Editing a minibinder against Phage-Associated Protein

The target is Phage-Associated Protein, with this sequence: MNQLVSAVEVAKLLLSYDPEREYFSDNKLISVEEDEVEPTQGNFRINKMLHICQMLHYAKYREPLFFEDLRAYKRGAIVYPIYKGFFNLYRQMLKPEEIQLNPKKKSFISKIYHYFKNYQNEQLEIFSHDDISWKQTWQRENDDDRMIINEENKKFYRDLLSHIVREVEFYQDAPIMNIN

The starting design was a 64-residue minibinder: MSPESRARIPVVYISLMRYARYGFPSEEELRRRISKLSPEELAIVKELMKELGVDVDIDPDEVR

Modelled complex:
Amino acid sequence: MNQLVSAVEVAKLLLSYDPEREYFSDNKLISVEEDEVEPTQGNFRINKMLHICQMLHYAKYREPLFFEDLRAYKRGAIVYPIYKGFFNLYRQMLKPEEIQLNPKKKSFISKIYHYFKNYQNEQLEIFSHDDISWKQTWQRENDDDRMIINEENKKFYRDLLSHIVREVEFYQDAPIMNIN
Amino acid sequence: MSPESRARIPVVYISLMRYARYGFPSEEELRRRISKLSPEELAIVKELMKELGVDVDIDPDEVR
Repeated sequence: MNQLVSAVEVAKLLLSYDPEREYFSDNKLISVEEDEVEPTQGNFRINKMLHICQMLHYAKYREPLFFEDLRAYKRGAIVYPIYKGFFNLYRQMLKPEEIQLNPKKKSFISKIYHYFKNYQNEQLEIFSHDDISWKQTWQRENDDDRMIINEENKKFYRDLLSHIVREVEFYQDAPIMNIN
Repeated sequence: MSPESRARIPVVYISLMRYARYGFPSEEELRRRISKLSPEELAIVKELMKELGVDVDIDPDEVR
């Protein structure tokens, strides 16, 4: 049975691939909304990566990767503990080996990071922001911003993203000996 | 394929899939996203759409 993990551990792993913080930087975003907390490039990118990891995990396995809710914010889905606590994670300098995730989950997350790190912010936003689950949540007439991933939404992710899952799984920057 | 081409193709592909199924983004925004593709990238997107059997009302060649 596939065990849910914390998005905190996923975020730690993602950050561990960027020890110089060139990708998950503390640079301010160009446009900052009044109610945004810690509006940095790193906070933006980490939440986009978490959203993508969760969507692709649903697409591949029909279940979530992490147990924290995605929440529908104006710029897209976020994981609230990571969104609010980004700076505390940003300061930790952990190596991938120190992250307590099983090898299968590390491989899944690593491939997503390496595939999507080449996207510009606009492209990340487009790819993840038009998520049907986000749109359904944003259009609700109540204060509950938690994104609900029901069976219809899981089918949507599978139908839409299965091709992308395969692209991510076979993506390679510069393999030494893995081609055969 | 360059990293930039690798990113542009899935972004437009996803946009077309969402549009075909759910009618968003708007046609204007979709045309804007398609216009960023080179002719070679557009050809790849068209072949992918054909292979997946997705019917799209917008002719990508007309938005160039």

Nothing here was measured, and every structure and outcome is a computed prediction.

The first mutant carried P10S, which was predicted to favor complex formation far more than the starting design did. Pro10, in the binder's first helix, had only grazed the target's Tyr115, Tyr119 and Ile164, whereas serine formed hydrogen bonds with both tyrosines. Proline also lacks the backbone NH that a helix normally uses, so the gain may have come from the new bonds, a more regular helix, or both. This mutant became the template, the design on which further edits were made.

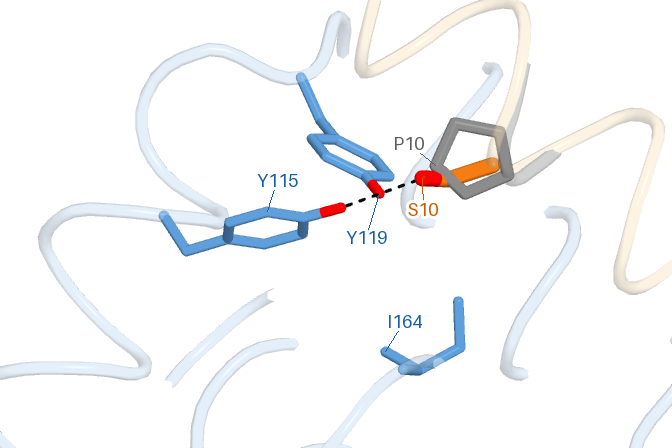
P10S beside the target's Tyr115, Tyr119 and Ile164, with the old side chain in gray, the new one in orange and target residues in blue. Here and below, any dashes link polar atoms that lie close in one sampled model; the description keeps to bonds found in a majority of the models.

Next came F24Y, and the predicted call was about the same binding. Phe24, in a binder loop, lay against the target's Asp130, Ile132 and Lys135. Tyrosine kept those contacts and added hydrogen bonds to the backbone of Asp130 and Ile132. Such bonds may only repay the cost of taking a hydroxyl out of water. The template stayed as it was.

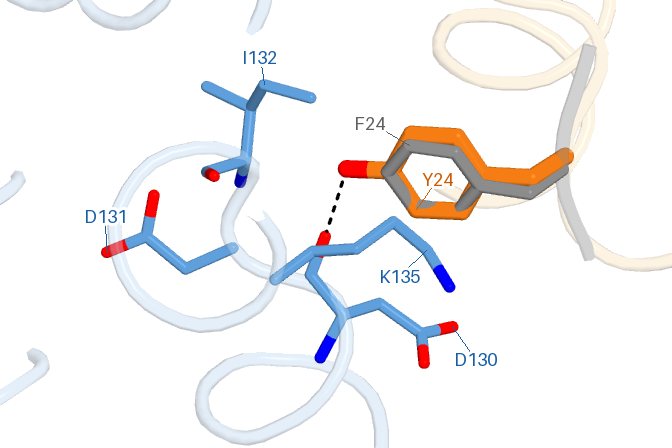
F24Y with the target's Asp130, Asp131, Ile132 and Lys135.

The modelled effect of M17G, F24K and R33Q on target engagement was a large reduction. In the template, Met17 of the first helix touched the target's Leu160, Phe24 covered the patch around Ile132, and Arg33 of the second helix rested on Ile126 while forming a salt bridge with Asp130. The mutant could not be placed reliably, so its contacts are unknown. Losing nonpolar surface and a charge pair together is a plausible cause. The edits were dropped.

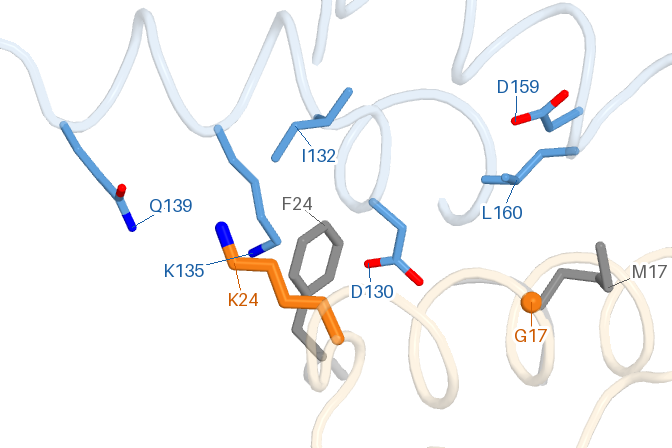
F24K and M17G laid onto the template's pose, near target residues including Asp130, Ile132, Lys135 and Leu160.

Relative to the template, R8E, S15Q and K36I seemed to disfavor the modelled complex. In the first helix, Glu8 gained a hydrogen bond to the target's Gln123, and Gln15 met Ile126 more fully than serine had. In the second helix, Ile36 could not keep lysine's salt bridge with the target's Glu122, and the binder's Arg33 switched from Asp130 to Glu122. The disturbed charge pairing may have outweighed the new contacts, and the mutant was set aside.

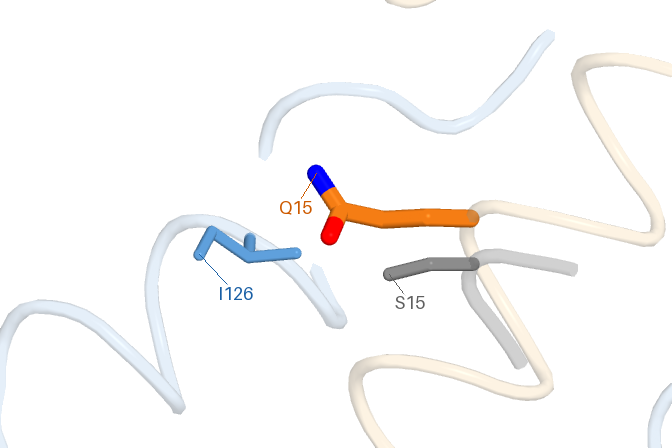
S15Q next to the target's Ile126.

For S10G, F24Y and S38T together, the prediction was better binding. Gly10 gave up serine's hydrogen bonds and just brushed the target's Tyr119. Tyr24 again bonded to the backbone of the target's Asp130 and Ile132, while loop position 38 made no lasting contact before or after. The binder's Tyr13 also gained a hydrogen bond to the backbone of the target's Leu160.

F24Y had been neutral alone, and the contacts do not single out a cause. Serine's bonds were evidently dispensable here, which suggests that removing proline mattered in the first mutant. All three edits entered the template.

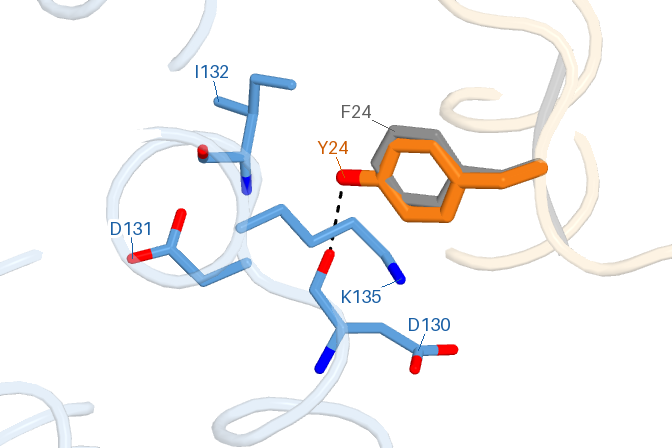
F24Y among the target's Asp130, Asp131, Ile132 and Lys135.

With P3A, Y13L and Y24E, predicted engagement fell sharply. Ala3, near the start of the first helix, still touched the target's Asn118. Leu13 kept tyrosine's contact with His163 but lost Ile164 and the backbone bond to Leu160. Glu24 formed a salt bridge with the target's Lys135 but let go of Asp130 and Ile132. Although the binder's Arg18 and Arg21 also gained salt bridges, charge pairs apparently could not replace what the aromatic rings had supplied. The template was kept.

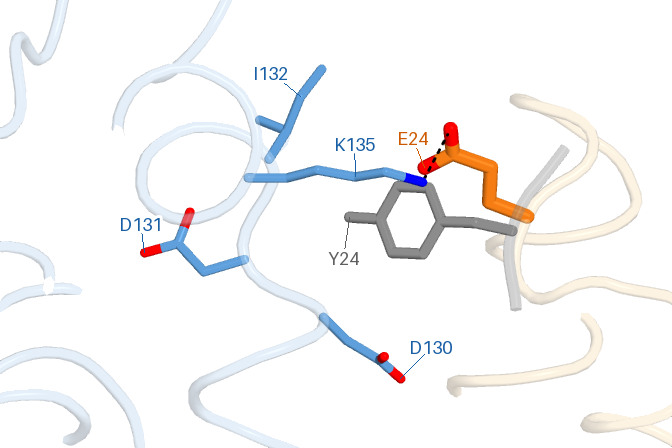
Y24E with the target's Asp130, Asp131, Ile132 and Lys135.

Compared with the template, A7H, S15P and L48I were predicted to disfavor the complex strongly, and no trustworthy pose emerged. Ala7 had sat against the target's Tyr119, Ser15 had skimmed Ile126, and Leu48 of the third helix had touched His163. Histidine may have been too large for alanine's spot, and proline could have kinked the first helix, but neither idea was tested alone. None of the edits was retained.

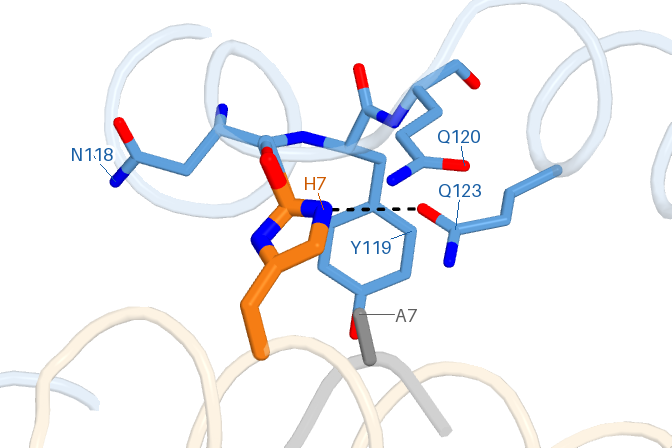
A7H near the target's Asn118, Tyr119, Gln120 and Gln123.

The call on G10Q, M17A and Y24F was little change in predicted binding. Gln10 reached across to form a hydrogen bond with the target's His163 and touch Ile164, which the binder's Tyr13 no longer met. Ala17 kept only a trace of methionine's contact with Leu160. Phe24 lost the backbone bonds and Ile132 but stayed against Asp130 and Lys135. Gains and losses may have cancelled, and position 10 seemingly did not have to be tiny. The template was unchanged.

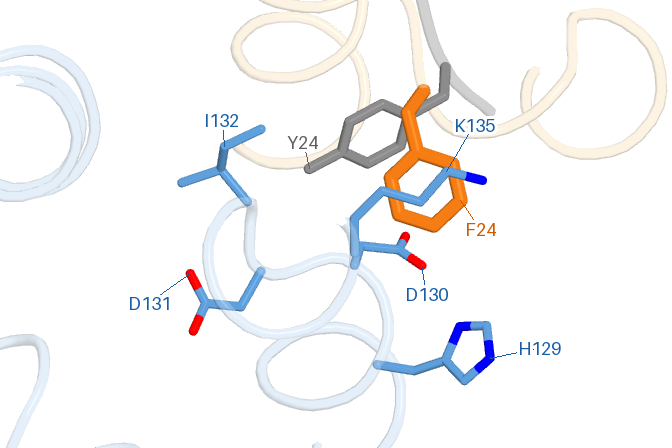
Y24F with the target's His129, Asp130, Asp131, Ile132 and Lys135.

Modelled engagement was greatly reduced by the combination of I14Y, Y24F and K36E. Tyr14, midway along the first helix, kept isoleucine's contacts with the target's Phe127 and Leu160 and added Leu161. Phe24 exchanged Ile132 for Phe156 and lost its backbone bonds. Glu36 no longer paired with the target's Glu122, whose charge it now shared.

The binder's Arg18 also gave up its bonds to the backbone of the target's Ile126 and Phe127, gaining a salt bridge with Asp130. Since phenylalanine at 24 had been tolerated before, crowding at 14 or repulsion at 36 seems the likelier cause. The mutant was discarded.

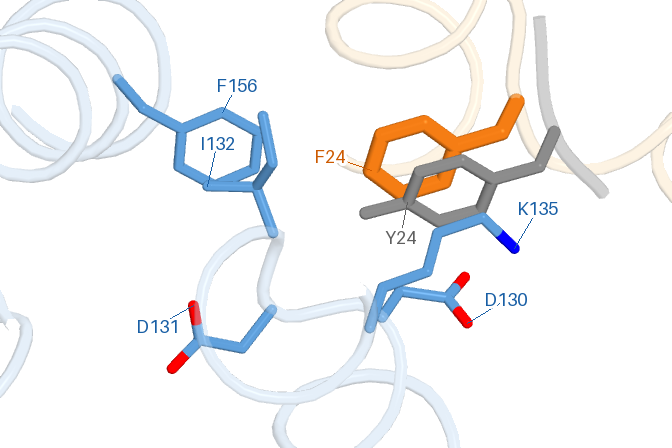
Y24F beside the target's Asp130, Asp131, Ile132, Lys135 and Phe156.

Against the template, R18Y, Y24F and R33K looked far less favorable for predicted complex formation, with no dependable placement of the binder. Arg18 of the first helix had bonded to the backbone of the target's Ile126 and Phe127, while Tyr24 and Arg33 had both engaged Asp130. A rigid ring may have fitted poorly at 18, and lysine keeps arginine's charge but not its reach or flat tip. These edits were not carried forward.

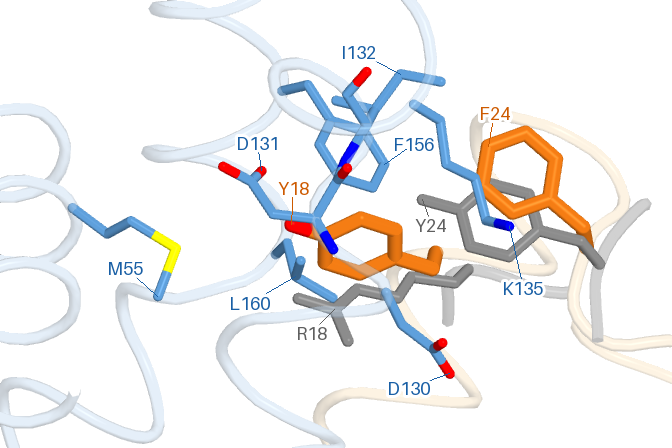
R18Y and Y24F laid onto the template's pose, with target residues including Asp130, Ile132, Phe156 and Leu160.

For V11K, R21K and L48F, the predicted call was much weaker binding, and the pose was too uncertain to read. In the template, Val11 of the first helix nestled among the target's Tyr119, Gln123 and Ile126, Arg21 lay on Phe156, and Leu48 met His163. Putting a long, charged lysine into valine's largely nonpolar site could have been costly, though the other edits may have contributed. The template stood.

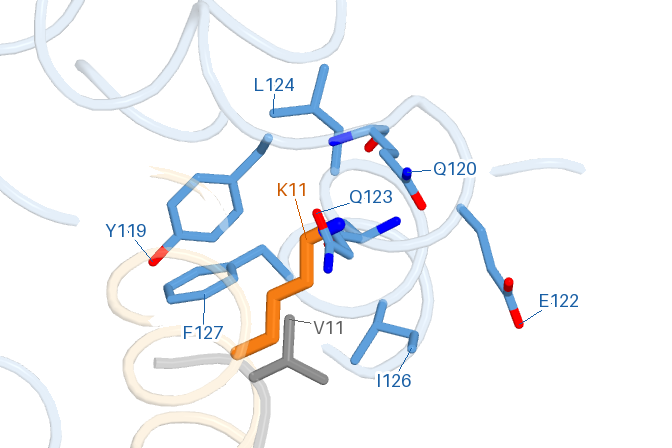
V11K laid onto the template's pose, near target residues including Tyr119, Gln123, Ile126 and Phe127.

With I14S, R18L and V56I, predicted target engagement improved. The smaller Ser14 kept contact with the target's Phe127 but released Leu160. Leu18 gave up arginine's backbone bonds, stayed against Asp130 and picked up Phe156 and Leu160, a nonpolar pair well suited to leucine. Loop position 56 had no lasting target contact in either form.

Nearby, the binder's Arg21 and Tyr22 gained hydrogen bonds to the target's Asp159, while Met17 lost Leu160 and Tyr13 lost its bond to Leu160 and its contact with Ile164. Shrinking position 14 may have made room for leucine, but no edit was isolated. This mutant became the template.

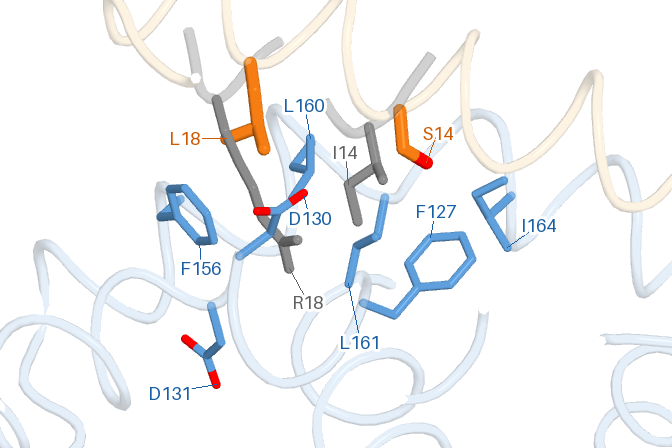
R18L and I14S with target residues including Phe127, Asp130, Phe156 and Leu160.

Relative to that template, R6Y, V11I and R21L, all in the first helix, strongly disfavored the computed complex. Tyr6 kept arginine's contact with the target's Tyr171 but lost Tyr115. Ile11 no longer touched Phe127, and neither did the binder's Ser14. Leu21 could not make arginine's bond to the backbone of Asp159 and lost steady contact altogether. Isoleucine's extra carbon may have nudged the helix away, just as a polar anchor was removed. The edits were dropped.

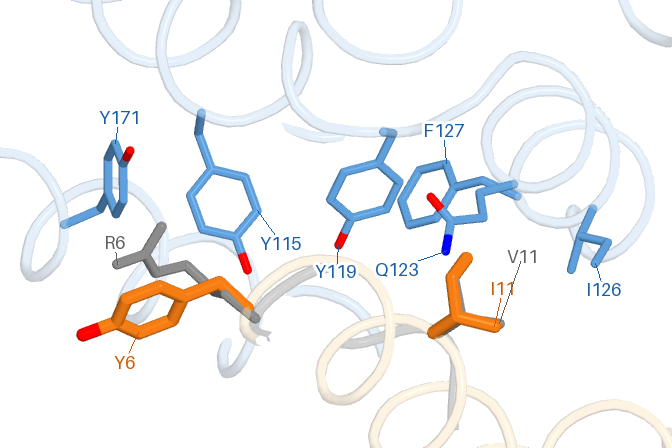
V11I and R6Y with the target's Tyr115, Tyr119, Gln123, Ile126, Phe127 and Tyr171.

The prediction for R6M, A7S and Y13F was a large loss of binding. Met6 kept the target's Tyr171 and traded Tyr115 for Asn118. Ser7 stayed on Tyr119 and added a hydrogen bond to Gln123, while Phe13 touched His163 as tyrosine had. These modest shifts do not explain so large a drop. The template was retained.

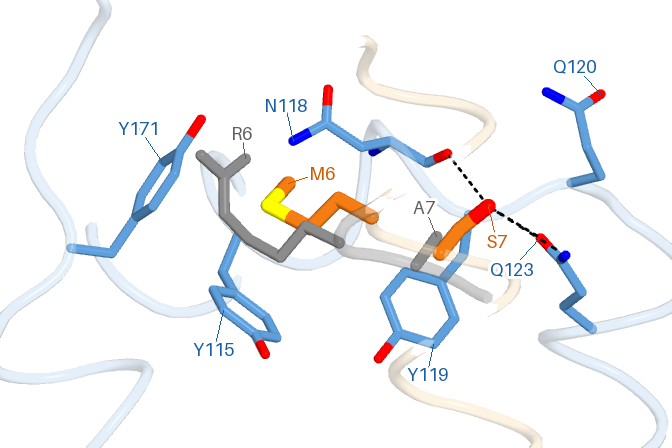
R6M and A7S near target residues including Tyr115, Asn118, Tyr119, Gln123 and Tyr171.

Under Y13L, Y24V and K36G, modelled engagement was much reduced. Leu13 scarcely reached the target's His163, and Val24 lost tyrosine's whole hold on Asp130, Ile132 and Lys135. Gly36 removed an already faint contact with Glu122 and may have loosened the second helix. The binder's Arg21 also lost its bond to Asp159. The smaller side chains probably could not span the gaps that the rings had filled, and the mutant was set aside.

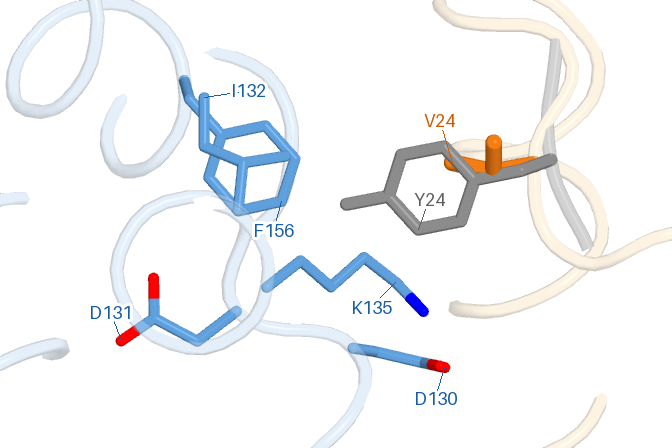
Y24V with the target's Asp130, Asp131, Ile132, Lys135 and Phe156.

The best design overall carried P10G, I14S, R18L, F24Y, S38T and V56I. It had a confidently modelled interface and was predicted to bind far better than the starting design. Its sequence was: MSPESRARIGVVYSSLMLYARYGYPSEEELRRRISKLTPEELAIVKELMKELGVDIDIDPDEVR

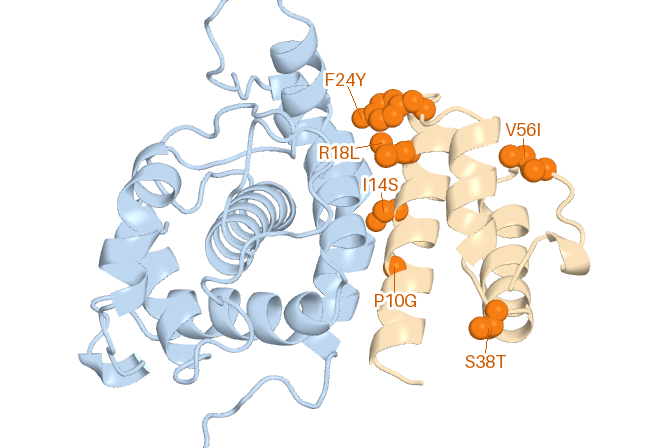
The final complex, with the target in pale blue, the binder in pale orange and the side chains that differ from the start as orange spheres.

The predictions favor a binder whose first helix carries most of the interface with compact side chains: Ala7 against the target's Tyr119, Val11 among Tyr119, Gln123, Ile126 and Phe127, and Ser14 paired with a nonpolar Leu18 that covers Phe156 and Leu160. Position 10 did best with proline removed, and accepted glycine, serine or glutamine.

Around that core, they favor larger residues: Arg6 against the target's Tyr115 and Tyr171, Tyr13 on His163, Arg21 and Tyr22 bonding to Asp159, and an aromatic ring at 24 beside Asp130, Ile132 and Lys135. On the second helix, Arg32 and Arg33 supply positive charge for the target's Glu122 and Asp130.

The changes to avoid appear to be extra bulk at binder positions 7, 11 and 14, a ring at 18, proline within the first helix, loss of the ring at 13 or 24, and replacement of Arg6, Arg21, Arg33 or Lys36. Most of these were tried only in combination, so they are leanings of the predictions rather than rules for single residues.